# Side-chain substitutions in a nanobody against a ribosomal subunit interface protein

The target was a ribosomal subunit interface protein from Chitinophagales, possibly a single domain of it. The site lay on its β-strands and adjoining loops, where nonpolar and charged side chains sat close together.

Target sequence: MDIIIQSLGFKASDHLEGYIREKLGKLNPSEHVIRANVMLFQGPNRSTPNDYCEIRLEVPGNDHFVKEQSTQFEQSVDSAVNKLQQMLRKQKEKQVDHFQGRHN

Starting nanobody sequence: QVQLQESGGGLVQAGGSLRLSCAASGSVSSIYVTDWDRQAPGKQRELVATIMSSGMTEYADSVKGRFTISRDNAKNTVYLQMNSLKPEDTAVYYCNALIILRNGNADWYWGQGTQVTVSS

Predicted starting complex, target first:
């Protein structure tokens, strides 16, 4: 899985980039995930929540898209990865169901 | 320099419709996020609707089903279609946008606002 991390209007720290790569590396290991495109940005003022994490996960057949916001980027990343994990598990269940239906 | 200009406000009767526009001009490469906010007299500024570069949209509960945010990337313009307007929607409406400049930098820009008045 290729991981591309971009930030708009600020420079993400090495710590934050490392955190993102670590969390994405814990997604279910699947040859289905080609790339994760991460976009980080802050909202128009510093009110809470204001740290946005947008992830487009490239998977054969369909992309998965999540947007999360929180008081800290790390929390937004956690929420985004958790939702992506759920989407990947749901996609896997659909593939198993289709295979079983064909046998029947 | 980048400027955001709102238009389309005015006076309308309850139950009527208005379409607001937010046009970006200047050294704009692209618009990544656009928010529509509003502020009624004596109240705090509140988020009304958001559109992301992905096309993803979000709405305040008070406007869901009545307002629709959309965009025209070729014109660097975002729209807010406001239907079934209520007196409670009376406010100054502001657009705010996270804009990527031609030099690659990005920042938030704010419009001056457009007045919407809904009479009963």
């Amino acid at each position: 899985m290729d991981i591309i991390i971009q930030s708009l209007g600020f420079k993400a720290s090495d710590h934050l980039e490392g955190y993102i790569r670590e969390k994405l590396g814990k997604l279910n290991p699947s040859e289905h995930v080609i790339r994760a495109n991460v976009m980080l940005f802050q909202g128009p003022n510093r009110s809470t929540p204001n740290d946005y994490c947008e992830i487009r996960l490239e998977v054969p057949g369909n992309d998965h898209f999540v947007k999360e916001q929180s008081t800290q980027f790390e929390q937004s990343v956690d929420s985004a990865v958790n939702k992506l994990q759920q989407m990947l598990r749901k996609q896997k269940e659909k593939q198993v169901d289709h295979f079983q239906g064909r046998h029947n | 320099q980048v400027q955001l200009q709102e238009s389309g406000g005015g006076l309308v009767q309850a139950g009527g419709s208005l379409r607001l526009s937010c046009a970006a001009s200047g050294s704009v490469s692209s618009i990544y996020v656009t928010d529509w906010d509003r502020q009624a007299p004596g109240k705090q500024r509140e988020l009304v609707a958001t559109i992301m570069s992905s096309g993803m949209t979000e709405y305040a509960d008070s406007v869901k089903g009545r307002f629709t945010i959309s965009r025209d990337n070729a014109k660097n313009t975002v729209y807010l279609q406001m239907n079934s307007l209520k007196p409670e929607d009376t406010a100054v409406y502001y657009c705010n946008a996270l804009i990527i400049l031609r030099n690659g930098n990005a920042d938030w820009y704010w419009g001056q606002g457009t007045q919407v008045t809904v009479s009963s």

Residues are numbered sequentially along each chain, without an antibody numbering scheme. All structures and binding effects here were predicted, not measured, and are presumably reasonable estimates.

Initially, the nanobody's CDR1 lay against target L8, M39 and F41, its CDR2 against F41, F65 and K67, and its CDR3 against L8 and the stretch from F41 to P44. Each variant introduced substitutions into the incumbent, the best nanobody so far, and was compared with it.

## S53P and E58Y

The CDR2 pair S53P and E58Y was predicted to weaken binding greatly. Binder S53 had made no steady contact, while E58 had formed a salt bridge with target K67. Losing that charge pair or stiffening the loop might have mattered, but no reliable pose emerged to distinguish the two.

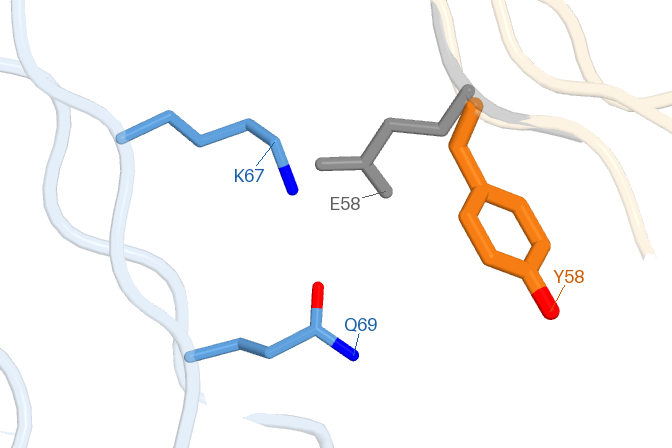
E58Y near target K67 and Q69, with the variant overlaid on the earlier pose (old side chain gray, new orange, target residues blue). Here and below, any dashes link polar atoms that lie close in one sampled model; the description keeps to bonds found in a majority of the models.

## Y32N, S54I, M56Y and L98V

Together, Y32N, S54I, M56Y and L98V were strongly disfavored by the calculation, which could not place the nanobody confidently. Binder Y32 had covered target L8, M39 and F41 and hydrogen-bonded to E54, while L98 had touched L8 and F41. Shortening both may have uncovered this nonpolar patch, although binder S54 and M56, both against target F65, changed too.

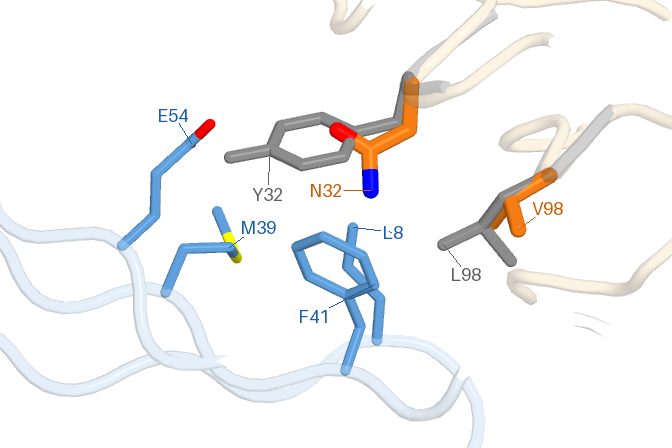
Y32N and L98V overlaid on the earlier pose, near target L8, M39, F41 and E54.

## Y32V, S53R, L98I and A106Y

The combination of Y32V, S53R, L98I and A106Y underperformed badly in silico. Binder Y32, L98 and A106 had all met target L8, so their replacements may have fitted poorly around it. With the pose uncertain, no single cause could be identified, and the starting design remained the incumbent.

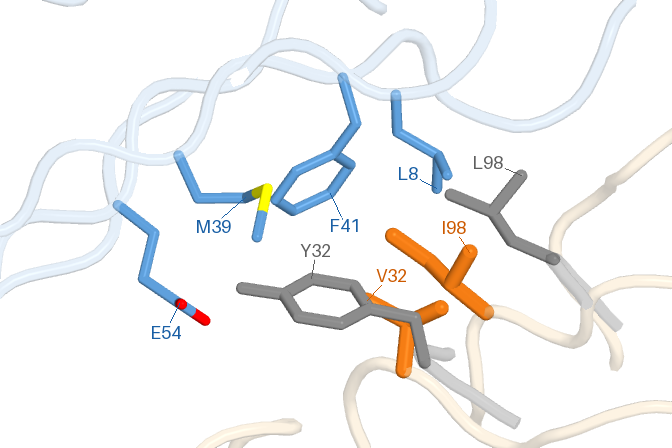
Y32V and L98I beside target L8, M39, F41 and E54.

## D35E, S53P, S54F and E58Y

Combining D35E, S53P, S54F and E58Y was predicted to strengthen binding greatly, and this variant became the incumbent.

The pose shifted. Binder S54 had touched only target F65, whereas F54 spread over N37, V38, M39, E54, I55, R56 and F65, with a backbone hydrogen bond to E54. A broad ring can bury both nonpolar residues and the carbon stems of polar ones. Binder P53 gained target M39 and F41, the longer E35 rested on P44, which D35 had only grazed, and Y58 lay against K67 in place of the salt bridge. Binder M56 added target E54 and V66, while Y32 lost F41 and its hydrogen bond.

S53P and E58Y had fared poorly as a pair, so D35E, S54F or both evidently made the difference.

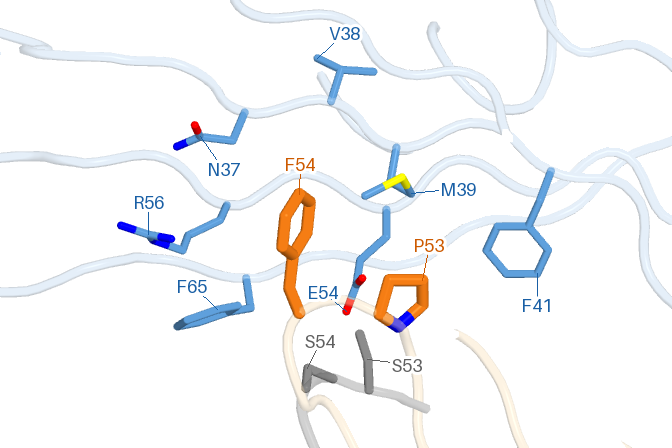
S54F and S53P among target N37, V38, M39, F41, E54, R56 and F65.

## F54N and M56I

Introducing F54N and M56I was predicted to be highly deleterious and left no dependable pose. Asparagine probably could not replace the ring's broad packing, and branched isoleucine may not have followed methionine's path along target F65, V66 and K67.

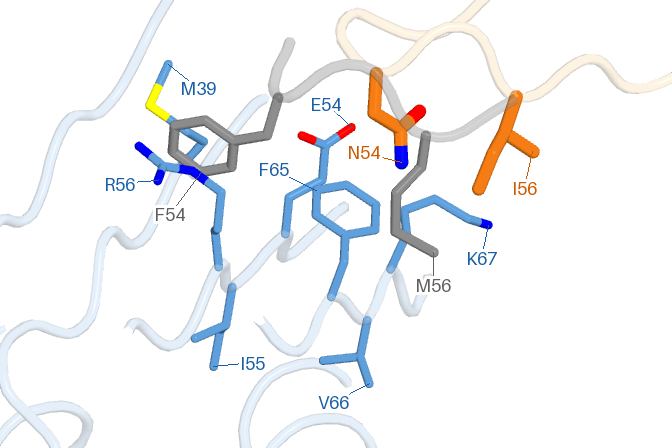
F54N and M56I near target M39, E54, R56, F65 and K67.

## Y32K

The CDR1 substitution Y32K outperformed the incumbent in silico and replaced it. Tyrosine had touched target L8 and M39, whereas lysine kept only L8. Its methylene chain can lie against leucine while its charge stays in water, but the contacts alone did not explain the gain.

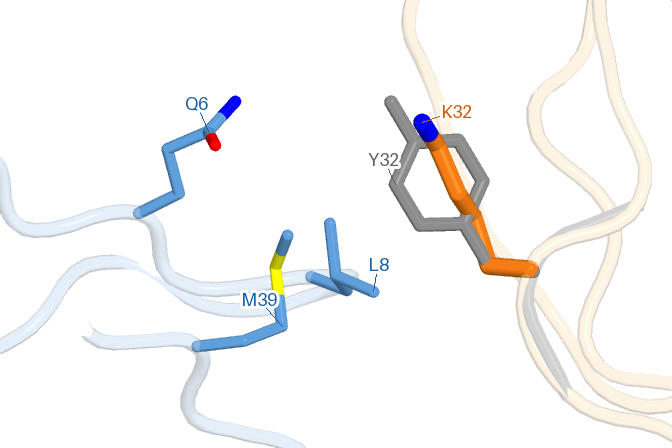
Y32K beside target Q6, L8 and M39.

## V33T

V33T was predicted to weaken binding and was discarded. Both side chains contacted target F41, and they are similar in shape. Threonine exchanges a methyl group for a hydroxyl, which was probably less suited to burial against the aromatic ring.

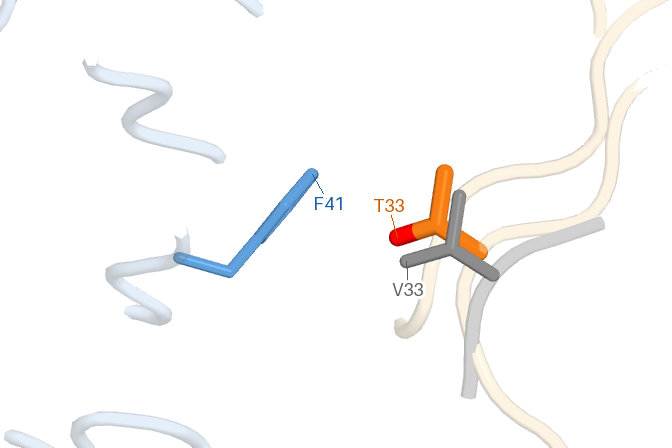
V33T beside target F41.

## S30R and M56Q

S30R with M56Q was favored by the calculation, and both were carried forward. Neither serine nor arginine at binder position 30 touched the target steadily. Q56 kept target F65 but gave up methionine's contacts with E54, V66 and K67. A polar side chain may have suited this spot, but the reduced contacts offered no clear explanation, and neither substitution could be credited alone.

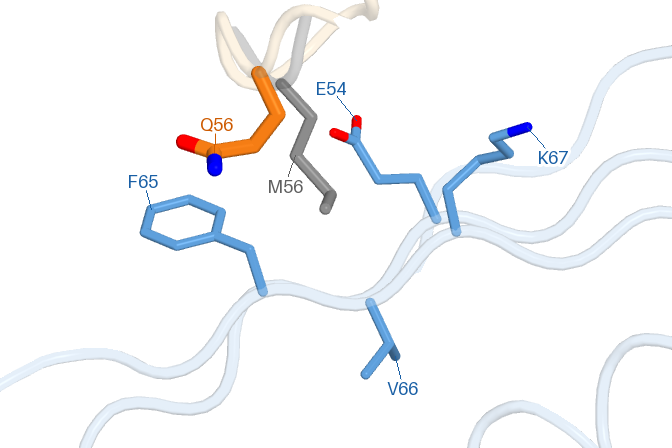
M56Q near target E54, F65, V66 and K67.

## P53L and F54V

With P53L and F54V, predicted binding weakened sharply and no credible pose was found. The pair removed both the proline against target M39 and F41 and the neighboring aromatic ring. Since both replacements were nonpolar, hydrophobicity alone appeared insufficient here.

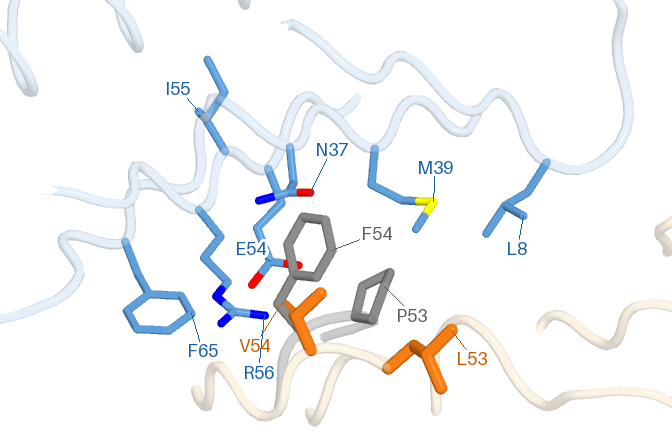
F54V and P53L overlaid on the earlier pose, near target N37, M39, E54, R56 and F65.

## K32N and M52N

K32N and M52N together were predicted to be severely deleterious, and the pose became uncertain. Binder K32 had reached target L8, and M52 had spanned F41, E54 and K67. Short, polar asparagines plausibly lacked the reach and carbon surface for these roles.

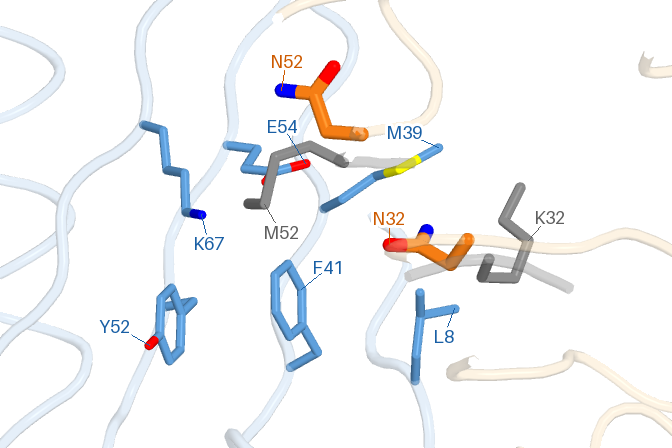
M52N and K32N near target L8, F41, Y52, E54 and K67.

## P53T, F54Y, Y58G and L98I

The variant carrying P53T, F54Y, Y58G and L98I underperformed by a wide margin in silico. Glycine removed the side chain that had lain against target K67, while the other substitutions altered residues covering L8, M39 and F41. Without a trustworthy pose, the effect of tyrosine's added hydroxyl at binder position 54 could not be judged separately.

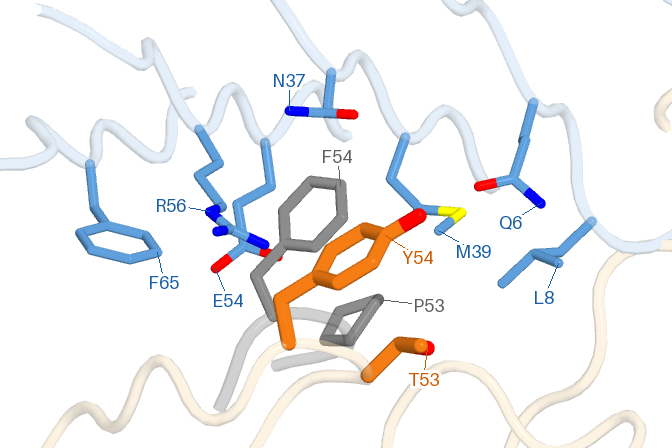
F54Y and P53T overlaid on the earlier pose, near target L8, N37, M39, E54, R56 and F65.

## M52F and Y58L

The calculation disfavored M52F with Y58L. Binder F52 kept methionine's partners and added target Y52, while L58 still touched K67. Binder Q56 gained hydrogen bonds to target E54 and the V66 backbone, but W108 lost F41. The rigid new ring may have disturbed packing around F41, or leucine may have suited K67 less well than tyrosine did.

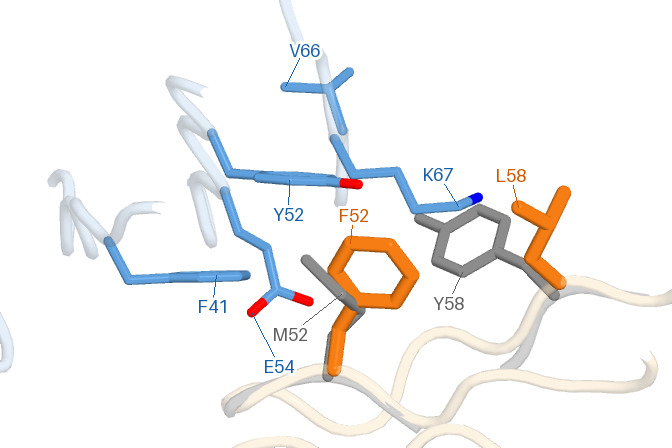
M52F and Y58L among target F41, Y52, E54, V66 and K67.

## P53M

On its own, P53M was predicted to weaken binding greatly. Methionine retained target M39 but lost F41. Next door, binder F54 lost its contact with target I55 and its backbone hydrogen bond to E54. Proline's constrained ring therefore seemed both to pack directly and to position its neighbor.

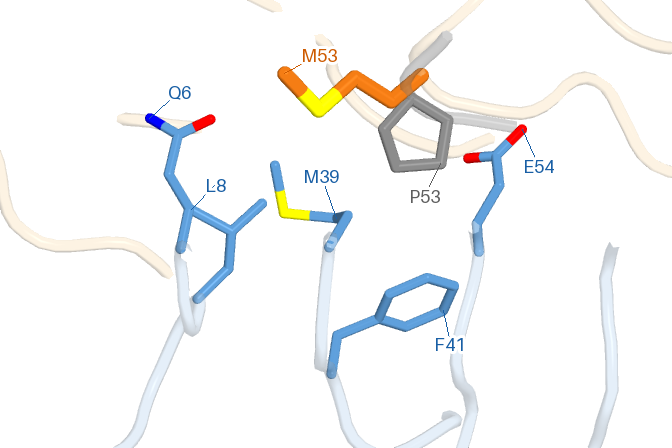
P53M near target L8, M39, F41 and E54.

## K32R, E35I, L98V and A106T

The set K32R, E35I, L98V and A106T was heavily disfavored by the calculation and yielded no convincing pose. Binder K32, L98 and A106 had surrounded target L8, and E35 had rested on P44. The new β-branched side chains may have fitted poorly, but their effects were inseparable from that of the arginine.

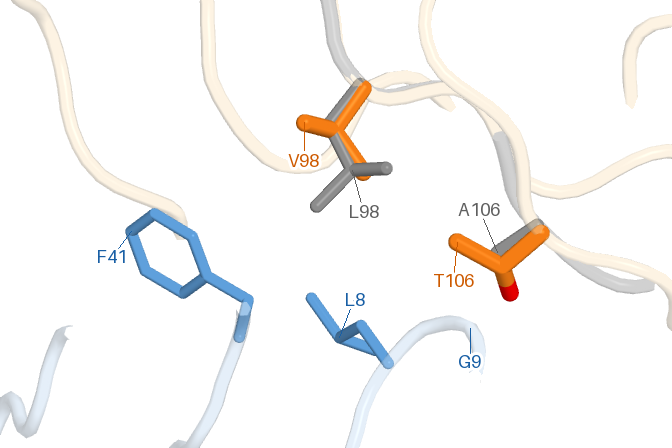
A106T and L98V overlaid on the earlier pose, near target L8, G9 and F41.

## M52K and W108Y

Pairing M52K with W108Y was predicted to be strongly deleterious, leaving the pose unresolved. Lysine at binder position 52 could have brought a positive charge near target K67. Tyrosine may also have failed to replace tryptophan, which had covered target F41, G43 and P44 and hydrogen-bonded to the Q42 backbone.

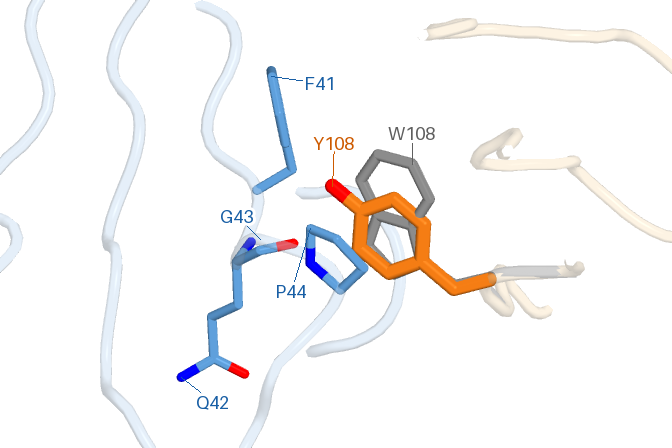
W108Y beside target F41, Q42, G43 and P44.

## E35D and Q56L

E35D with Q56L greatly underperformed in silico. The nanobody adopted a different pose, in which binder D35 left target P44 and formed a salt bridge with K67, close to the like charge of E54. Binder L56 lost target F65 and only brushed R56. The new ion pair apparently did not compensate for the rearrangement.

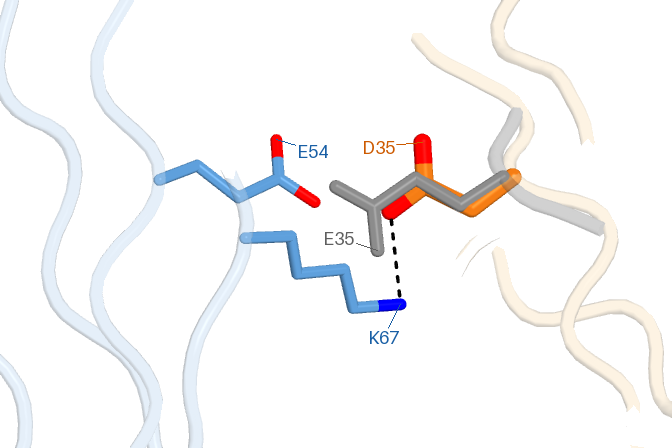
E35D near target E54 and K67, with the old binder overlaid on the new pose.

## Q56L

Q56L alone was predicted to weaken binding, so the incumbent stood. Leucine kept target F65 and added V66, K67 and a backbone hydrogen bond to E54, gains that did not explain the decline. The larger loss in the preceding variant implicated E35D, at least alongside leucine.

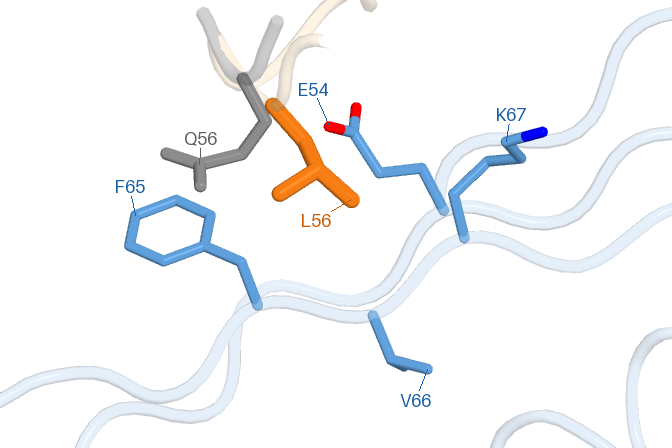
Q56L near target E54, F65, V66 and K67.

## The resulting design

The best design carried S30R, Y32K, D35E, S53P, S54F, M56Q and E58Y. It far outperformed the starting nanobody in silico, and its interface was predicted with confidence.

Final nanobody sequence: QVQLQESGGGLVQAGGSLRLSCAASGSVSRIKVTEWDRQAPGKQRELVATIMPFGQTYYADSVKGRFTISRDNAKNTVYLQMNSLKPEDTAVYYCNALIILRNGNADWYWGQGTQVTVSS

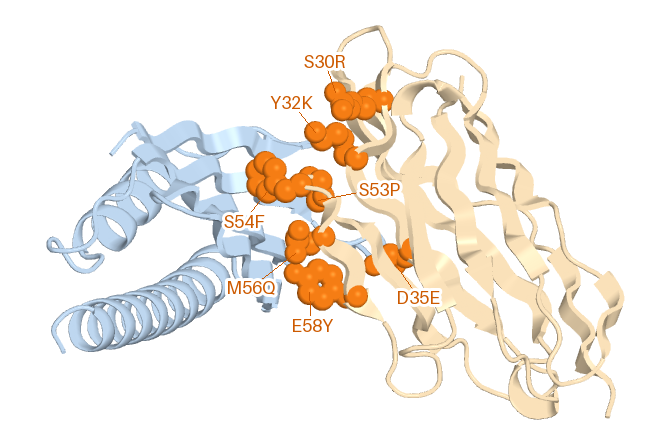
The final complex, with the target pale blue, the binder pale orange and side chains differing from the start as orange spheres.

## What the target wants from a binder

The predictions favored close packing over target L8, M39, F41 and F65. CDR2 supplied much of it, with flexible methionine at binder position 52, rigid proline at 53, phenylalanine across the strands at 54 and tyrosine against target K67 at 58. Of these, only proline was tested by a single substitution.

Single substitutions also favored valine over threonine at binder position 33, lysine over tyrosine at 32 and glutamine over leucine at 56. Binder L98 and A106 covered target L8, while E35, W108 and framework W110 met P44. Glutamate appeared preferable to the shorter aspartate at 35, whereas support for the others was indirect.

The calculations argued against adding polarity beside target F41, replacing binder P53 or shrinking F54, though the last was only tried in combination. They also cautioned against pursuing contacts for their own sake, since new hydrogen bonds and a new salt bridge appeared in variants predicted to bind more weakly.